The target is protein CBG07138 from Caenorhabditis briggsae, and the sequence used may be just one domain of it. Its site combines a helix face with neighbouring strands and loops.

Target sequence: MSSSIAQNYFKQVIAGLKYIHSKGVVYRDIKPENLLIGRNDKLKICDFGCARKFWNHDDEEILLQGADGTSQYAAPEVFAQKNYRGPPIDIWSAGVTLMVLLTGQQPWKKADGRSKKYQRWMDGETDETDAWHRLDQIALNFLRSCLTDDVDERLTIEEIESSPYMMYNYEEEEEIIN

Starting minibinder, 75 residues: SKSKEQMEKMDKFFDKLKEKLPDKELAKKIEEFYDKMAGLFFGDFEDELNLALEDGVITKEEKEKLEKFVKENIQ

Predicted starting complex, target first:
């Protein structure tokens, strides 16, 4: 998928997550299979079977449990922690989704210590044969900020909206010069 | 899939609403709200109107106008 098209769909995913989170709900299963393209290239996040409340009526954040989503897209804290914050797991899954949109490849089967590809990424390393080398530097830097196991350092929706990646203007190359 | 079928059904509903509703600005506002709203695929039109009212996209008068129009003109 072209960088311009992938960025456009990712912007729509972020807009959808922003709205869903504003309603006190976390989606928990962001992946390409749950994204439908409707009329006018409008992306819709579908299938809320994994969604959960992360706010209660007392305006207190509810920590979540369980690994009901899809392993390839799930944040590491979903496997490593009994309780985790909801909104950051949607940011991780959106980051993995962007990697798949850009490269056609999933980075790892599971974000845990048994995955060599995951461990290399967390160690700041990638092999030259890894799909990460197909990304431009703006996209790669952005994904480093989304795909961190430090939840406090992981980008928020608001930080994503103002990021260099989201502000970058990818121009489609004309198939015919002139 | 059921999600794709539900989306297509709702898309067709909004196409008819946009075509038939005289108040074209109102039709545009509610369609744009629908187009941005991931969760509304699984809701019905009244759920969408309630969310749009809650979010201040439409007024109570506009909600009632839409409900009356749909009841009288769209089946």
């Amino acid at each position: 998928m072209s960088s311009s098209i992938a960025q456009n769909y990712f912007k729509q995913v972020i807009a959808g997550l922003k709205y869903i989170h504003s309603k006190g709900v976390v989606y928990r299963d962001i992946k390409p299979e749950n994204l439908l393209i409707g009329r006018n290239d409008k992306l819709k996040i579908c299938d809320f079977g994994c969604a959960r409340k992360f706010w209660n009526h007392d305006d207190e954040e509810i920590l979540l449990q369980g690994a009901d989503g899809t392993s390839q897209y799930a944040a590491p804290e979903v496997f490593a922690q009994k309780n985790y914050r909801g909104p950051p797991i949607d940011i991780w899954s959106a980051g993995v989704t962007l990697m798949v949109l850009l490269t056609g490849q999933q980075p790892w089967k599971k974000a845990d210590g048994r995955s060599k590809k995951y461990q290399r990424w967390m160690d700041g390393e990638t092999d030259e044969t890894d799909a990460w080398h197909r990304l431009d530097q703006i996209a790669l830097n952005f994904l480093r900020s989304c795909l961190t196991d430090d939840v406090d350092e992981r980008l928020t929706i608001e930080e994503i909206e103002s990021s260099p990646y989201m502000m970058y203007n990818y121009e489609e190359e004309e198939e015919i010069i002139n | 899939s059921k999600s794709k079928e539900q989306m297509e059904k709702m898309d067709k509903f909004f196409d008819k609403l946009k075509e038939k509703l005289p108040d074209k600005e109102l039709a545009k506002k509610i369609e744009e709200f629908y187009d941005k709203m991931a969760g509304l695929f699984f809701g019905d039109f009244e759920d969408e109107l309630n969310l749009a009212l809650e979010d201040g996209v439409i007024t109570k008068e506009e909600k009632e106008k839409l409900e009356k129009f749909v009841k009288e003109n769209i089946q």

All structures and effects described here are computed, and none has been measured in the lab.

At the start, the binder's first two helices meet target Leu36, Arg39 and Lys44. Binder Phe41 and Phe42 lie against target Cys46 and Phe48 respectively, and the third helix reaches target Tyr19 and Lys23. Each mutant is made from the best binder so far, the incumbent, and compared with it.

The first mutant is K36G+M37E+D55W. In the binder's loop, Lys36 has no steady partner and Met37 rests on target Tyr19, while Asp55, in its third helix, hydrogen-bonds to that tyrosine and pairs with target Lys23. The modelled interaction gets stronger, making this the incumbent. Trp55 spreads over target Ile20, Lys23, Val25 and Phe48, Gly36 makes a backbone hydrogen bond to target Lys42, and Glu37 only grazes the surface. A large ring plausibly suits that mostly greasy patch, but the swaps came together, so none can take sole credit.

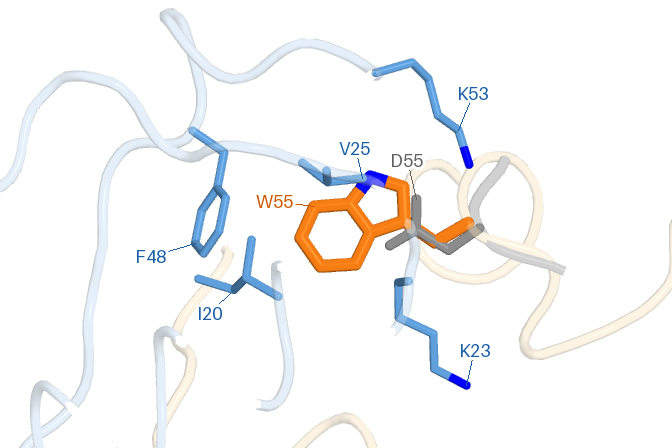
D55W near target Ile20, Lys23, Val25 and Phe48, with the old binder laid onto the new pose, the old side chain gray, the new one orange and target residues blue. These views use one predicted model apiece and draw its polar contacts as dashes; the text counts only contacts that most of the models share.

D44S changes a binder loop aspartate that has no lasting contact with the target. The swap is expected to enhance affinity and is kept. Serine finds no partner either, although binder Leu40 now touches target Ile45. The local contacts don't explain the gain.

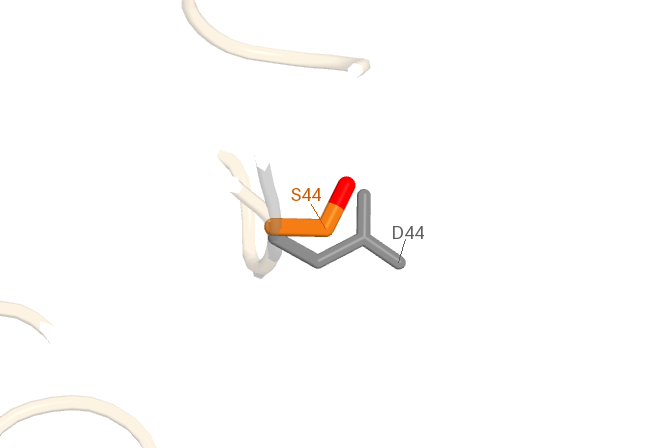
D44S, with no target residue close enough to be drawn.

G39N+L40F alters the binder's strand, where Gly39 pairs backbone to backbone with target Ile45, and Leu40 sits among target Tyr19, Ile20, Ile45 and Phe48. By the model, this mutant is less likely to bind, so it is dropped. Asn39 keeps the pairing and touches target Lys44, while Phe40 keeps leucine's partners and adds target Gly16. Extra contact need not mean a better fit, and either larger residue may crowd the strand.

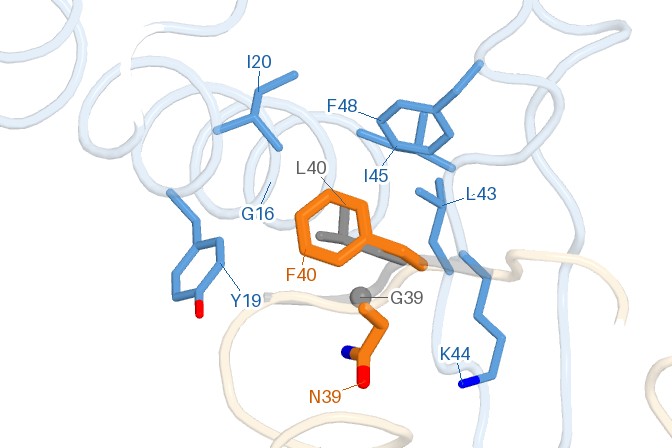
G39N+L40F beside target Gly16, Tyr19, Ile20, Lys44, Ile45 and Phe48.

L40R replaces that same leucine alone, in its cluster of nonpolar target side chains. Predicted affinity falls sharply. Of the former partners, arginine retains only target Tyr19, probably because its charged tip is poorly suited to a hydrophobic hollow.

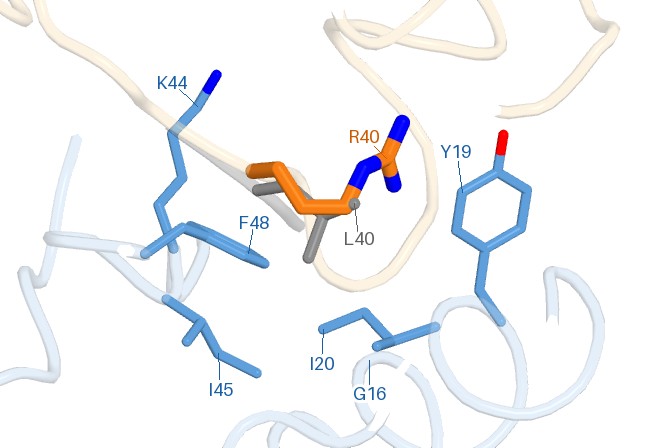
L40R with target Tyr19, Ile20, Ile45 and Phe48.

In F33P+W55L, the outgoing Phe33 of the binder's second helix just brushes target Tyr19, and Trp55 currently leans on target Tyr19 and Lys23. The model finds this mutant far less likely to bind. It cannot be placed reliably, so there are no new contacts to read. Proline may disrupt the helix, and leucine offers less surface than tryptophan, but their effects can't be separated.

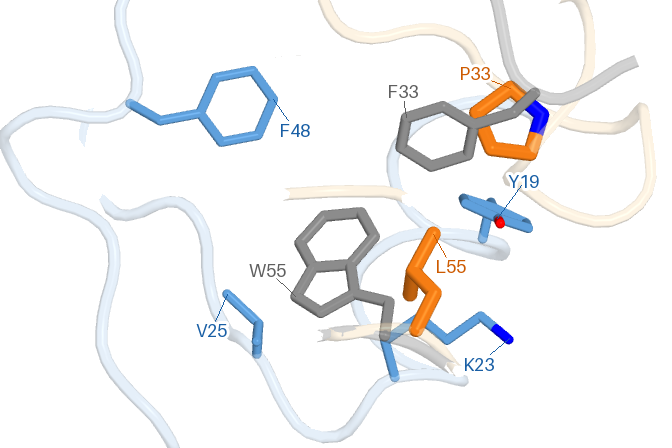
F33P+W55L laid onto the earlier design's pose, near target Tyr19, Lys23, Val25 and Phe48.

M7I+Y34H involves the binder's first two helices: Met7 lies against target Leu36 and Lys44, and Tyr34 has a backbone hydrogen bond to that lysine. Affinity is expected to rise, and both swaps join the incumbent. Ile7 keeps methionine's partners and adds target Gly38, while His34 hardly reaches the lysine. Salt bridges also appear from binder Asp11 to target Lys44 and from binder Asp35 to target Lys42. The stiffer isoleucine may seat the helix better, though the histidine could matter too.

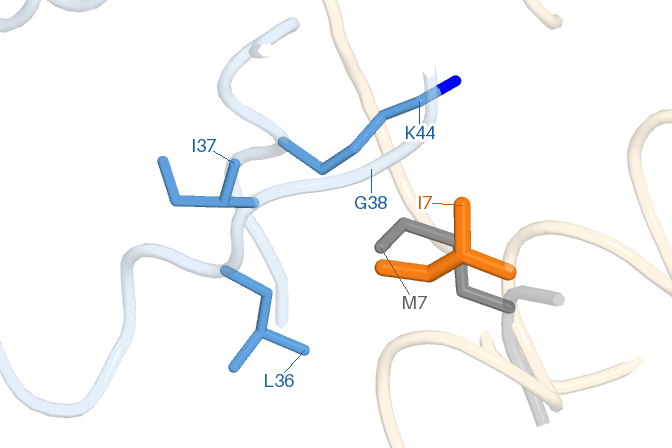
M7I against target Leu36, Ile37, Gly38 and Lys44.

D11E+A38L lengthens two binder side chains. Asp11, in the first helix, forms salt bridges with target Arg39 and Lys44, and the loop's Ala38 touches target Tyr19. The modelled interaction becomes much weaker. Both new residues keep those partners, but binder Asp35 loses its bridge to target Lys42. Added bulk might disturb the loop, although this pair alone can't show which swap is responsible.

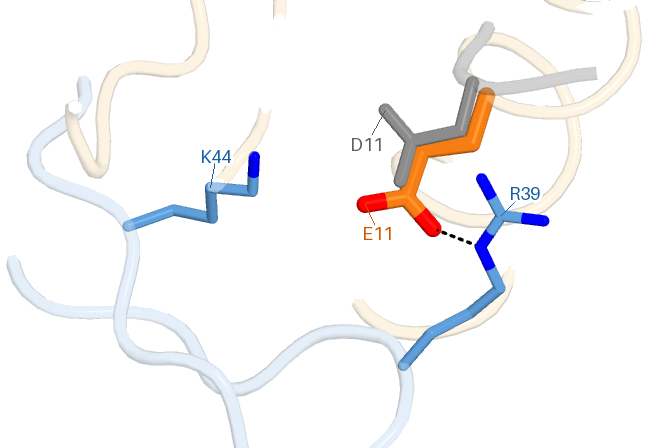
D11E with target Arg39 and Lys44.

L40F+F45I+W55D changes binder Leu40, now on target Tyr19, Ile20 and Phe48, along with two third-helix residues: Phe45, which has no steady contact, and Trp55, on target Ile20, Lys23, Val25 and Phe48. A large loss of affinity is predicted. The binder shifts, with Phe40 moving to target Gln12, Ala15, Gly16 and Lys42 and pairing with the backbone of target Ile45. Asp55 recovers its original polar contacts, and the binder's own Ile45 stays unengaged. Giving up the packing of both residues around target Ile20 and Phe48 is a likely cost.

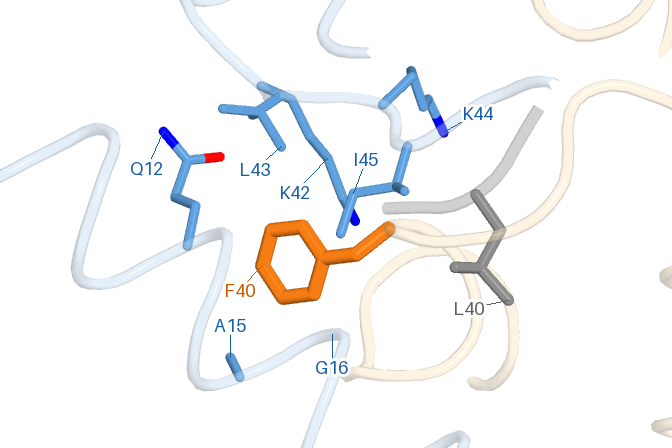
L40F near target Gln12, Ala15, Gly16, Lys42 and Ile45.

A38L by itself replaces the binder alanine beside target Tyr19. This mutant is much less likely to bind, by the model. Leucine still touches the tyrosine, while binder Asp11 loses its bridge to target Lys44. Room in this loop seems limited, and A38L would be enough to account for the result with D11E+A38L.

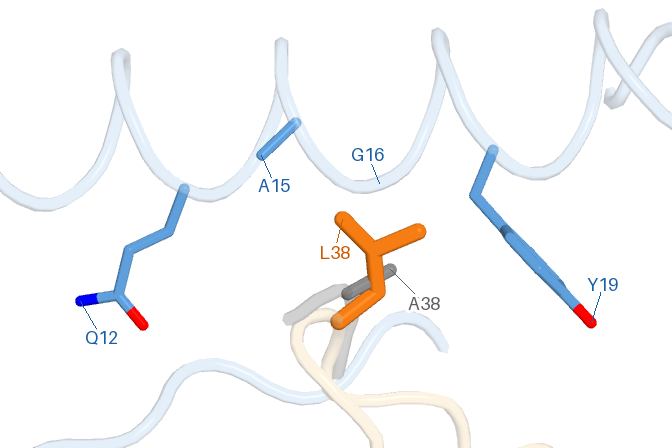
A38L facing target Gln12, Ala15, Gly16 and Tyr19.

A38I puts a beta-branched side chain at the same contact with target Tyr19. It is expected to reduce affinity, though less severely than leucine. Isoleucine reaches target Ala15 as well as Tyr19, yet the incumbent keeps alanine, whose small size probably fits best against the target helix.

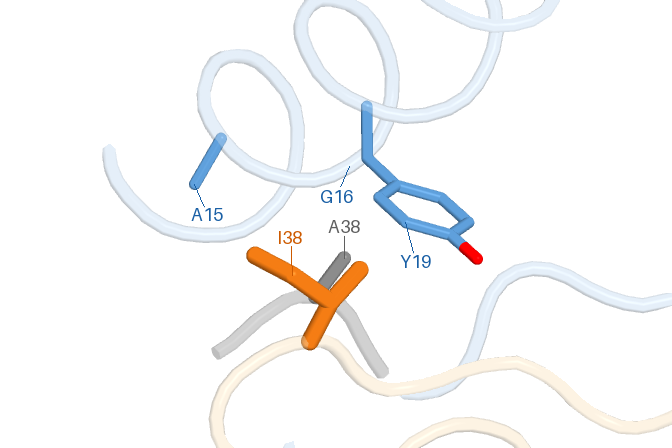
A38I facing target Ala15, Gly16 and Tyr19.

F41Y adds a hydroxyl to binder Phe41, which rests on target Lys44 and Cys46 and pairs with the backbone of target Ile45. The modelled interaction is essentially unchanged, so the incumbent stays. Tyrosine loses the lysine contact but preserves the others, suggesting that either ring can serve here.

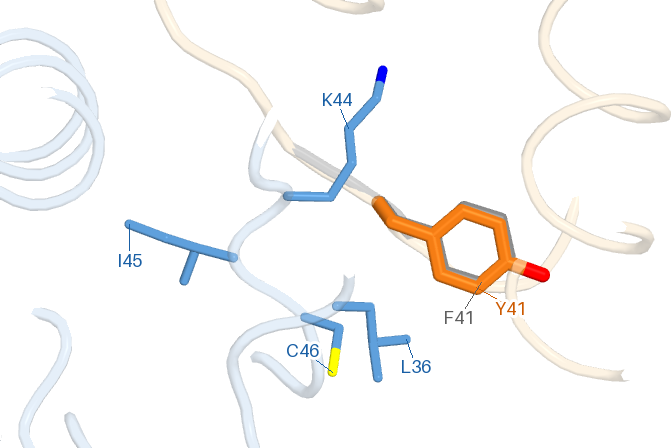
F41Y beside target Leu36, Lys44, Ile45 and Cys46.

F42W enlarges the binder loop ring that lies on target Phe48. Binding becomes far less likely in the model. Tryptophan still meets that residue, and contacts even appear elsewhere, so the contact pattern doesn't explain the drop. The bulkier ring may simply fit awkwardly.

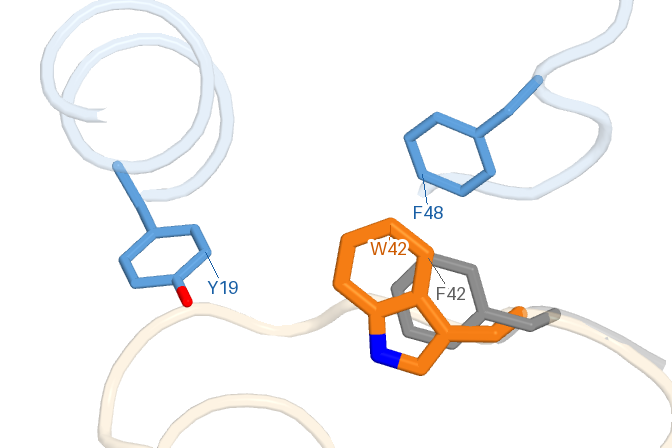
F42W with target Tyr19 and Phe48.

D11E on its own extends the binder aspartate that bridges target Arg39 and Lys44. The modelled interaction strengthens, and this becomes the incumbent. Glu11 gives up those salt bridges, still lies against target Arg39 and now hydrogen-bonds to its backbone. Binder His34 also gains a backbone hydrogen bond to target Lys44. The longer reach may allow better geometry, a benefit apparently masked or prevented when A38L was present.

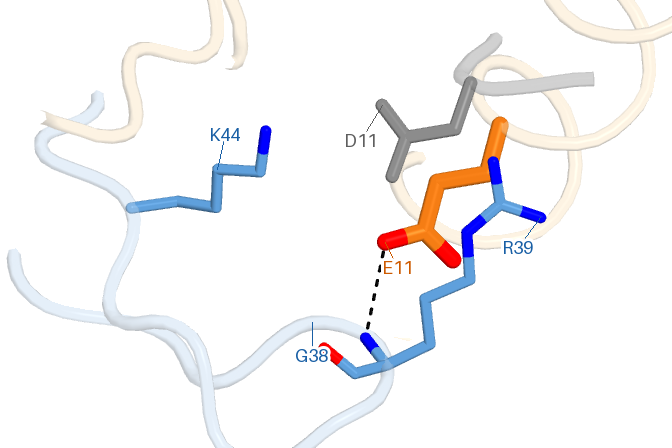
D11E near target Gly38, Arg39 and Lys44.

G39A+L40E+F42N changes the binder glycine paired with target Ile45, the leucine on target Tyr19, Ile20 and Phe48, and the phenylalanine on target Phe48. The combination is expected to reduce affinity greatly. No trustworthy bound arrangement emerges. Putting charged and polar groups against a hydrophobic patch is a likely cause, though losing glycine may contribute.

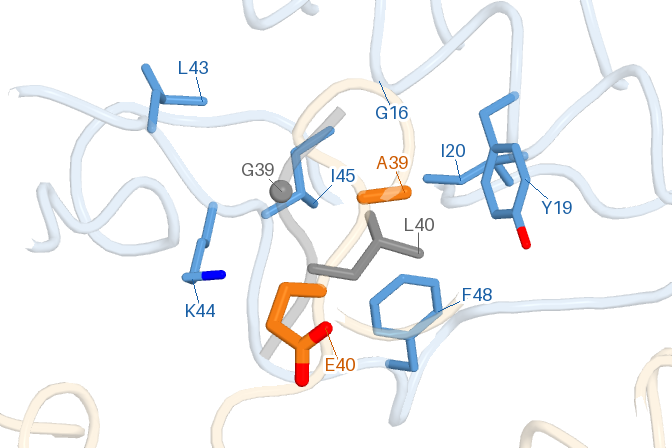
G39A+L40E with target Tyr19, Ile20, Ile45 and Phe48.

I7M+D35Q+F41N replaces binder Ile7, on target Leu36 and Lys44; binder Asp35, a loop residue bridging target Lys42 and Lys44; and binder Phe41, on target Ile45 and Cys46. By the model, binding is much less likely. The binder has no dependable placement. Losing both a complementary charge and an aromatic ring could loosen its hold on the target's strands, but no single swap can be blamed.

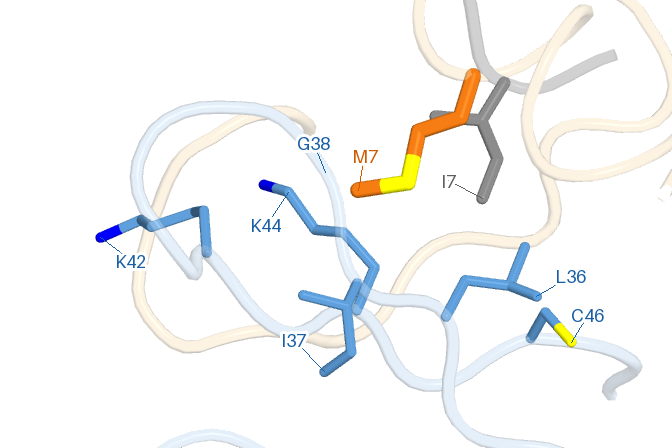
I7M near target Leu36, Gly38 and Lys44.

The best design overall carries M7I+D11E+Y34H+K36G+M37E+D44S+D55W. It has a confidently modelled interface and is predicted to be far more likely to bind than the start.

Final sequence: SKSKEQIEKMEKFFDKLKEKLPDKELAKKIEEFHDGEAGLFFGSFEDELNLALEWGVITKEEKEKLEKFVKENIQ

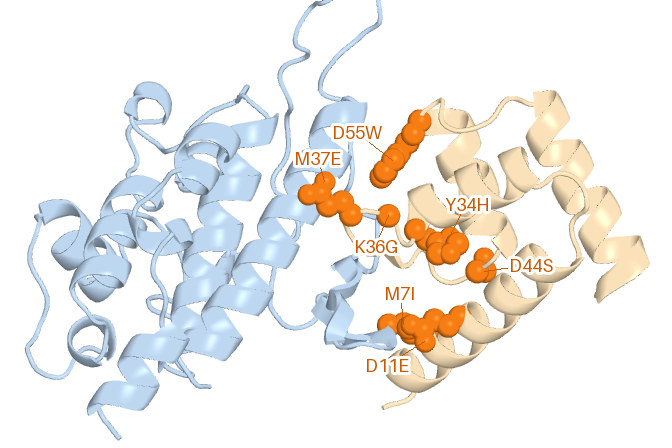
The final complex, with the target pale blue, the binder pale orange and side chains that differ from the start as orange spheres.

The predictions favor a short binder strand, with Gly39 and Phe41 pairing to the backbone of target Ile45, and phenylalanine or tyrosine at position 41 covering target Cys46. Beside it, the patch formed by target Tyr19, Ile20, Val25 and Phe48 calls for hydrophobic side chains, supplied by binder Phe33, Leu40, Phe42, Leu51 and Trp55. Binder Ile7 covers target Leu36, while acidic residues meet the basic edge: binder Glu11 and Asp15 at target Arg39, and binder Asp35 at target Lys42 and Lys44. Serine is preferred to aspartate at binder position 44, despite making no steady contact.

In the binder, the predictions argue against charge at position 40, leucine or isoleucine in place of Ala38, and tryptophan at 42. Combinations that remove Trp55 or make the central phenylalanines polar also fare badly. Large side chains look useful where there is surface to cover, but close to the paired strand, the models favor keeping the existing fit over adding bulk.